# A minibinder for a helix and strand of a MarR family regulator

An arginine, long and positively charged, stood out from one helix of this site, with a histidine beside it and an aromatic patch farther along. Our target was a DNA-binding transcriptional regulator of the MarR family, possibly just one domain of it. Every structure and binding effect here was computed, and none was measured.

The target: MVIEKKINTASVNLKSLDPLDHSLELLHFGFRGLTVEADRFLEARGLSRVHHRILYVIARADAISVGELATTLGVSNQALHRPLSHLFEQTLVQYTREPGRHRFKLLALSDAGAALEAEATERERRTLRDAFANTDADGQDAWRRVMLALAEHLN

The starting binder: MSKELEELARSLGWTEEDIEAMREFLKDPEFAGLSEEQQEDAARLASFAKEQGYPVKEFLEDEKQ

Predicted starting complex, target first:
Amino acid sequence: MVIEKKINTASVNLKSLDPLDHSLELLHFGFRGLTVEADRFLEARGLSRVHHRILYVIARADAISVGELATTLGVSNQALHRPLSHLFEQTLVQYTREPGRHRFKLLALSDAGAALEAEATERERRTLRDAFANTDADGQDAWRRVMLALAEHLN
Amino acid sequence: MSKELEELARSLGWTEEDIEAMREFLKDPEFAGLSEEQQEDAARLASFAKEQGYPVKEFLEDEKQ
Repeated sequence: MVIEKKINTASVNLKSLDPLDHSLELLHFGFRGLTVEADRFLEARGLSRVHHRILYVIARADAISVGELATTLGVSNQALHRPLSHLFEQTLVQYTREPGRHRFKLLALSDAGAALEAEATERERRTLRDAFANTDADGQDAWRRVMLALAEHLN
Repeated sequence: MSKELEELARSLGWTEEDIEAMREFLKDPEFAGLSEEQQEDAARLASFAKEQGYPVKEFLEDEKQ
């Protein structure tokens, strides 16, 4: 919780004086701020952030299996069954056919799914663009370096 | 395989071959512990794959990988 403004009205002293603790809080609240508009857009359509993550990965993959999708998202195949069923029900995803084979193992977005993914992601892109306007190219590069360093701990 | 799951599968248009594939899948120790809700989720997703020409057996085999 970003508390400095609310702390002026609350007794919680988060020690914004400790820069690392402040940075940890900013990571949490920054992510929430980045995703809130896309989440609202999806919620109005009976979908949630997990659906956005699924659509996002499928949109950028060159055909992806359920197993590959699960690995990318860090979840089990079983955890994807319900959200994928919701996306199929809304005709946002479909299976594709491999050339020369009769098995439809791979996921793709429908035209409607691609449009919806783009709308959700554009909301996040606008928010990030607005945030980046508070710095210059060097600041943006530094942010990307820090985020990359954090993400490398997933390996 | 519960009678409730079998009834769901038949309502989704599964053949006897499809139902047998699910029975065999649930005998696998890795998947024998799925809750009824998880089993229903898998069946509904497999049904969407089946509608698009992707046999239930092949869907379930992919789940083992």

The binder ended at residue 65, and every higher number you will meet belongs to the target. The binder's third helix lay along the target helix carrying H81, R82 and F88, reaching toward Y95 on a strand and K105 in a loop. Each candidate was made from the best design so far and compared with it.

## The helical face and the neighbouring strand

Here's what D41A did to this binder: it lowered predicted affinity. D41 had rested against the target's R82 in a salt bridge, and with alanine the complex could not be modelled reliably. Removing the negative charge probably left that arginine short of a partner.

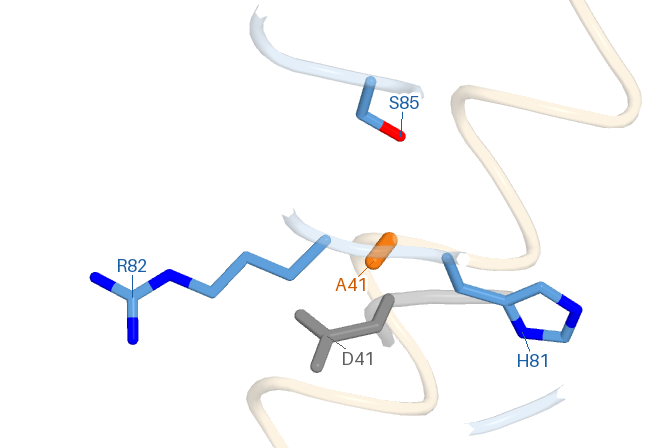
D41A near target H81, R82 and S85, with the old side chain gray, the new one orange and target residues blue. Here and below, any dashes link polar atoms that lie close in one sampled model; a bond that most other predictions lack is treated as absent in the text.

Given A42Q+L45S+F59V, the model expected diminished binding. L45 had nestled against the target's H81, L84 and F88, while A42 and F59 only grazed the surface. No dependable pose emerged. I suspect the small, polar serine, although the mutations came together.

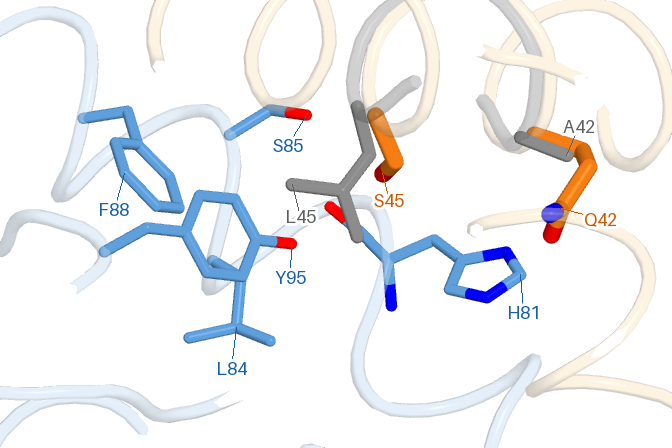
L45S and A42Q laid onto the earlier pose, with target H81, L84 and F88.

Variant A49V behaved in the calculations as an improved binder, and became the best design so far. Valine touched the target's Y95 as alanine had, perhaps covering more of its ring. Elsewhere, binder E58 gained a salt bridge to K105 and E63 a hydrogen bond to N77, while Q52 lost its hydrogen bond to the Y95 backbone.

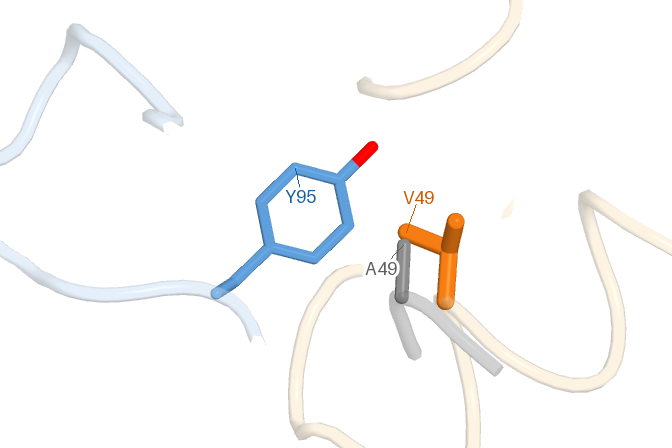
A49V beside target Y95.

Were the binder to take on L45N+V49I, the predicted result would be a large loss of binding. Its placement became uncertain. Asparagine put a polar amide where leucine had met the target's L84 and F88, and isoleucine may have crowded Y95. Either could have been responsible.

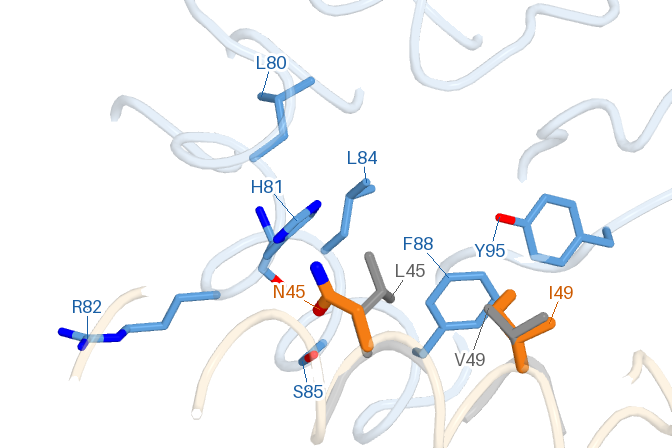
L45N and V49I laid onto the earlier pose, with target L84, F88 and Y95.

## The charged flanks

The verdict on R44Y+D62E+E63N was probably a worse binder, by prediction. The pose changed. Y44 reached the target's V66, N77, Q78 and H81, where arginine had only brushed S85. E62 kept the salt bridge to K105 and hydrogen-bonded to Y95, while residue 63 left N77 and H81 for F104 and K105. Notice that new contacts need not add up to a better design.

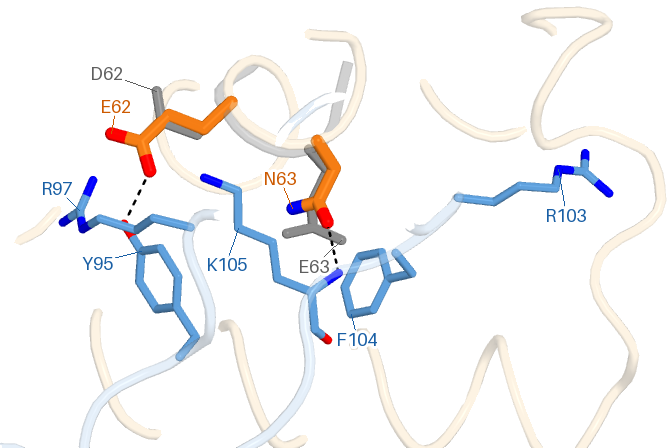
E63N and D62E with target Y95, F104 and K105, the old binder laid onto the new pose.

What did D41N+F48V+E63R do? It sharply lowered predicted affinity, leaving no trustworthy pose. It neutralized a partner of the target's R82, shrank the side chain covering S85, F88 and E89, and reversed the charge facing N77 and H81. We could not apportion the loss.

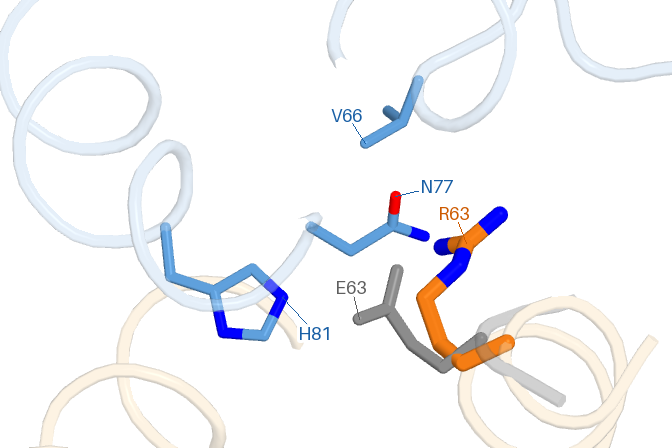
E63R laid onto the earlier pose, with target V66, N77 and H81.

With E37K+D41T+E58L, the model expected greatly diminished binding, and could not settle on an arrangement. Binder E37 and D41 had paired with the target's R82, and E58 with K105. All those acids were gone, and the new lysine may have repelled the arginine.

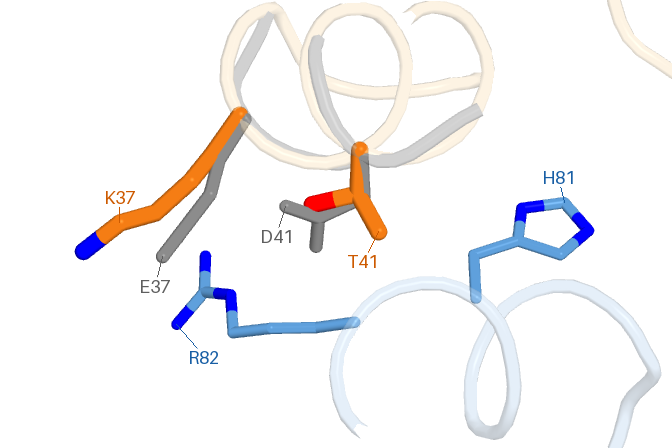
D41T and E37K laid onto the earlier pose, with target H81 and R82.

## The aromatic patch, the target loop and the periphery

Variant F48H+V49A+Y54F came out as an improved binder in the model, and was carried forward. H48 stayed against the target's S85 and F88 but let go of E89. The restored A49 touched Y95 and K105. F54 kept tyrosine's contacts with Y95, R97 and K105, minus the hydrogen bond to R97. Binder Q52 regained the Y95 backbone, and F59 met K105. No single mutation could claim the credit.

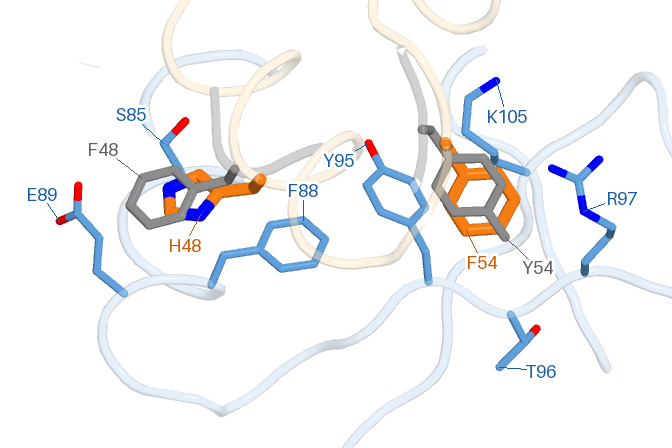
Y54F and F48H with target S85, F88, Y95, R97 and K105.

Were we to adopt D62L, a large loss of binding would be expected. Leucine still touched the target's K105 but could not form aspartate's salt bridge, and binder F59 lost its contact with that lysine. Charge seemed to matter here in a way that hydrophobic contact could not replace.

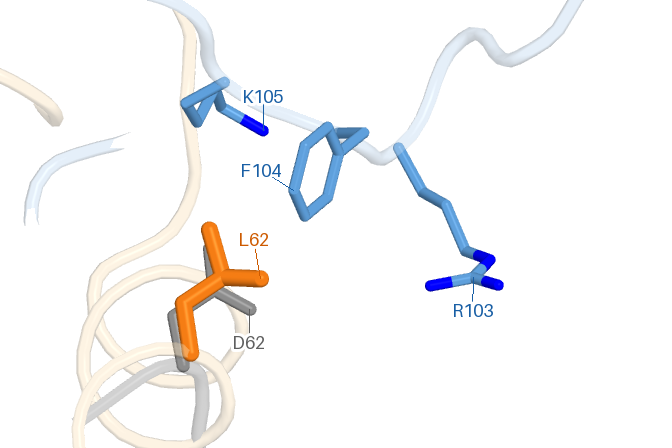
D62L with target R103, F104 and K105.

Q38E registered as probably a neutral change in predicted binding, and was not kept. The glutamine had only skimmed the target's Q78, and glutamate made no lasting contact, so there was apparently little to lose.

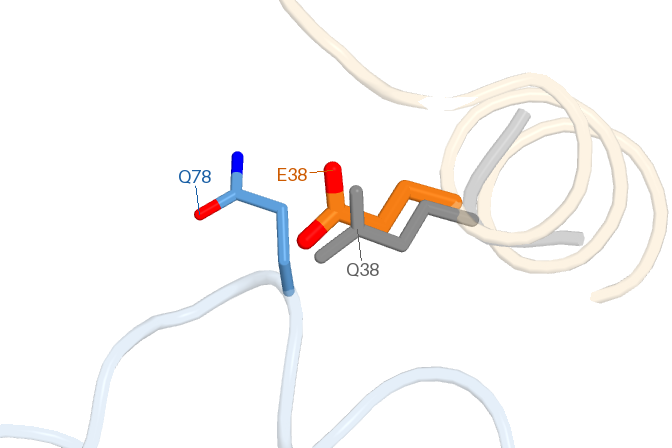
Q38E near target Q78.

Here's what E37D+A49R+Q52L did: it lowered computed affinity steeply, and the pose became unreliable. Aspartate shortened the reach toward the target's R82, arginine brought bulk and positive charge beside Y95 and K105, and leucine could not hydrogen-bond to the Y95 backbone through its side chain. Any of these might have hurt.

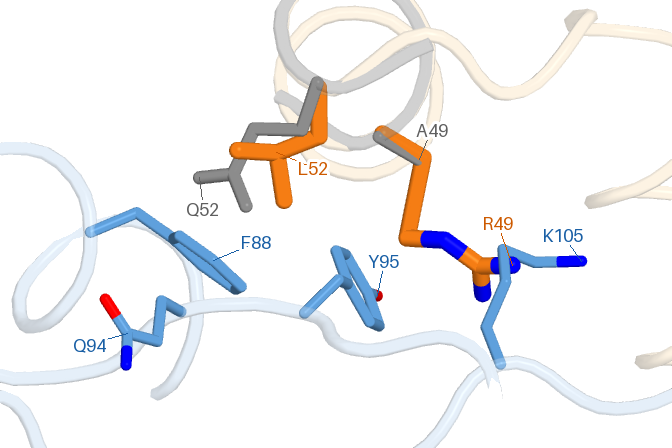
Q52L and A49R laid onto the earlier pose, with target Q94, Y95 and K105.

Given A9M, the model expected essentially unaltered binding, and the best design so far stood. This position, in the binder's first helix, made no steady contact with the target as either residue.

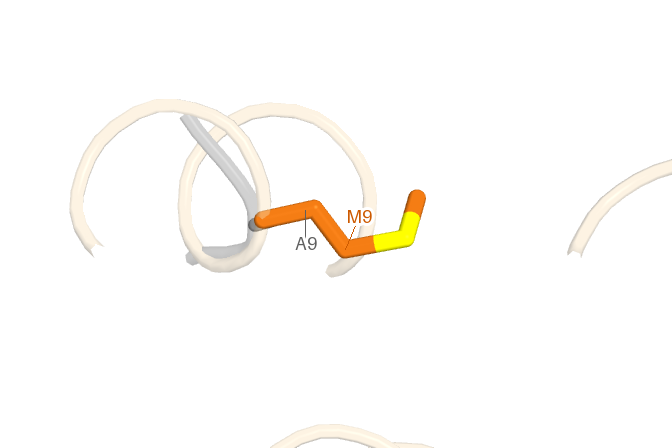
A9M, with no target residue close enough to be drawn.

Variant F54D behaved as a badly compromised binder in the prediction, with no credible pose. The ring in this binder loop had lain against the target's Y95, R97 and K105. You might expect an acid to suit those basic neighbours, but the broad aromatic surface evidently mattered more.

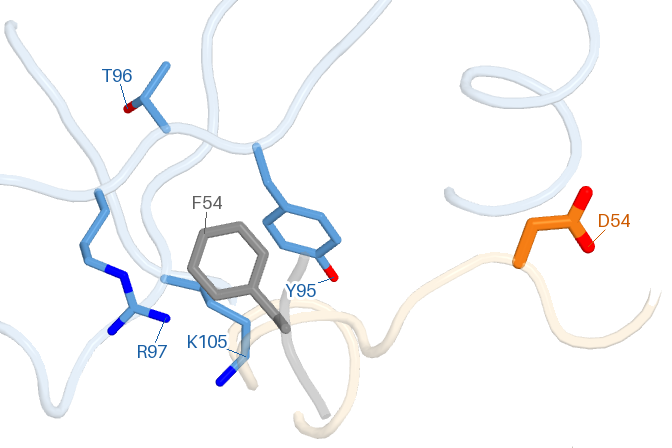
F54D laid onto the earlier pose, with target Y95, R97 and K105.

Had the binder taken on L45S+F54S, the modelled result would have been a large loss of binding. Small polar serines replaced both the leucine against the target's L84 and F88 and the ring against Y95. The binder could no longer be placed with confidence, plausibly for want of hydrophobic contact.

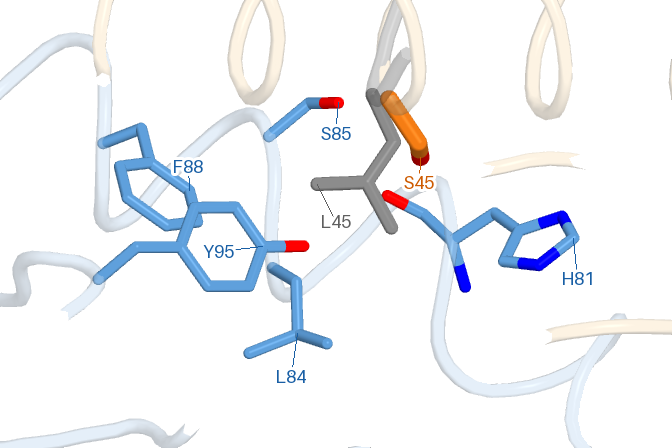
L45S laid onto the earlier pose, with target H81, L84 and F88.

## The rim and the histidine

The computed reading of R44Y+D62E was probably a worse binder. Y44 merely brushed the target's S85, like the arginine before it. E62 retained the K105 salt bridge, and added contact with F104 and a hydrogen bond to the K105 backbone. These contacts did not explain the decline.

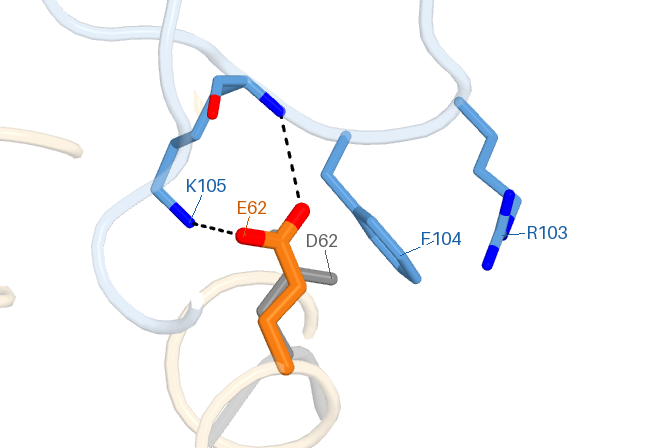
D62E with target R103, F104 and K105.

And what did F31W do? It left predicted affinity about the same, and was not adopted. In this binder loop, tryptophan leaned on the target's Q78 and H81, where phenylalanine had hardly reached Q78. The extra contact brought no evident benefit.

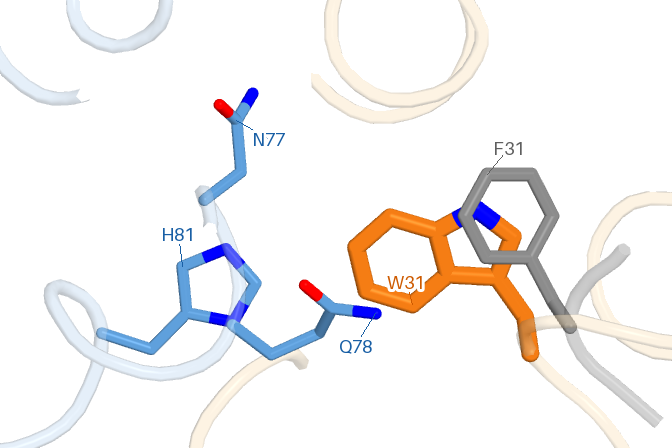
F31W with target N77, Q78 and H81.

Given H48Y+D62L, the model expected much diminished binding and offered no firm pose. Tyrosine enlarged the ring facing the target's S85 and F88, while leucine again removed the salt bridge to K105. D62L alone had been very costly, so we could say little about the tyrosine.

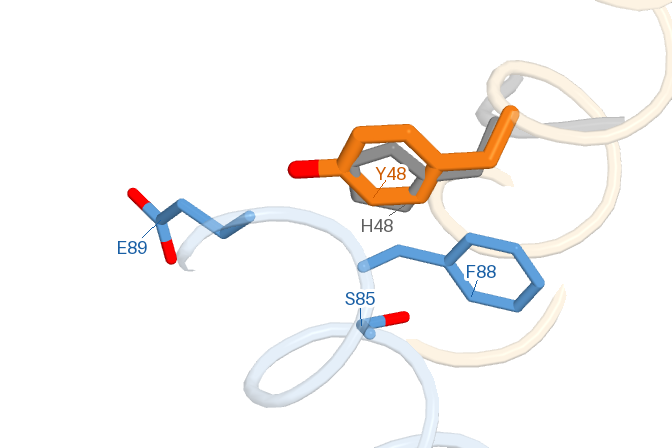
H48Y laid onto the earlier pose, with target S85, F88 and E89.

Variant A42T+F54Y behaved as an improved binder in the model, and became the best design so far. Alanine had scarcely reached the target's H81, whereas threonine sat against it and hydrogen-bonded to H81 and Q78. Y54 held Y95 and K105 but no longer R97. Binder Q38 engaged Q78 and H48 reached E89, while F59 left K105. Threonine's hydroxyl offered an appealing explanation, but it was never tested alone.

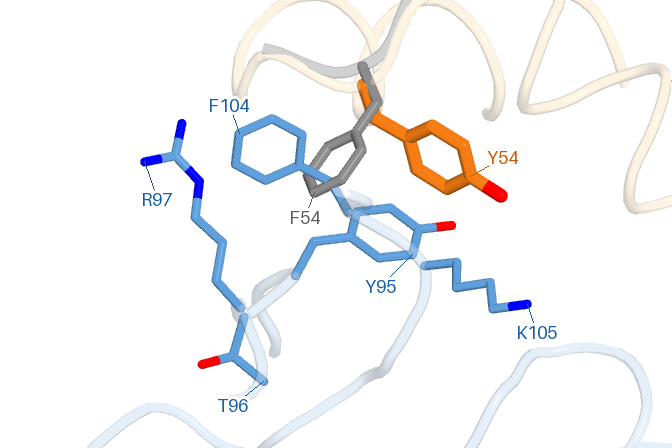
F54Y with target Y95, R97 and K105.

## What this target wants

That candidate was the best overall, predicted to bind far better than the start, with a confidently modelled interface. Positions 49 and 54 had returned to their original residues, leaving only A42T and F48H.

The final binder: MSKELEELARSLGWTEEDIEAMREFLKDPEFAGLSEEQQEDTARLASHAKEQGYPVKEFLEDEKQ

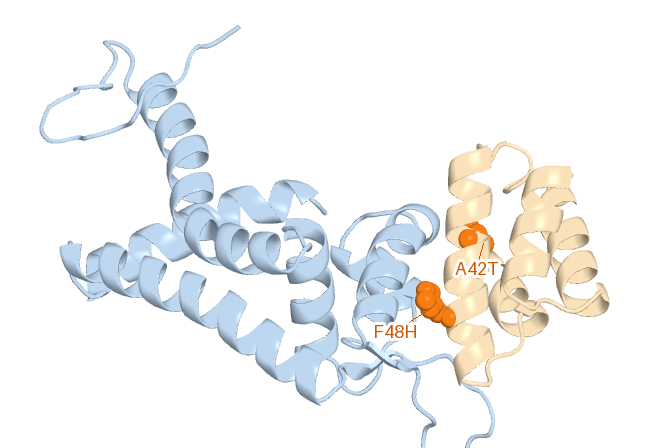
The final complex, with the target pale blue, the binder pale orange and side chains that differ from the start as orange spheres.

So what did the predictions favor? They favored acids facing the target's basic residues: binder E37 and D41 at R82, and D62 at the loop, where it finally paired with R103 after earlier pairing with K105. They favored leucine at 45 against H81, L84 and F88, an aromatic ring at 54 against Y95 and K105, and a small residue, alanine or valine, at 49.

Around that core, the best design used polar side chains: T42 at the target's Q78 and H81, H48 over S85, F88 and E89, Q52 at the Y95 backbone, and E63 at N77 and H81.

The predictions argued most directly against removing the acid at 41 or 62, or trading the ring at 54 for aspartate. Polar residues at 45 and bulkier ones at 49 also fared poorly, though only in combinations. Added bulk at peripheral positions 9 and 31 made no clear difference to predicted binding.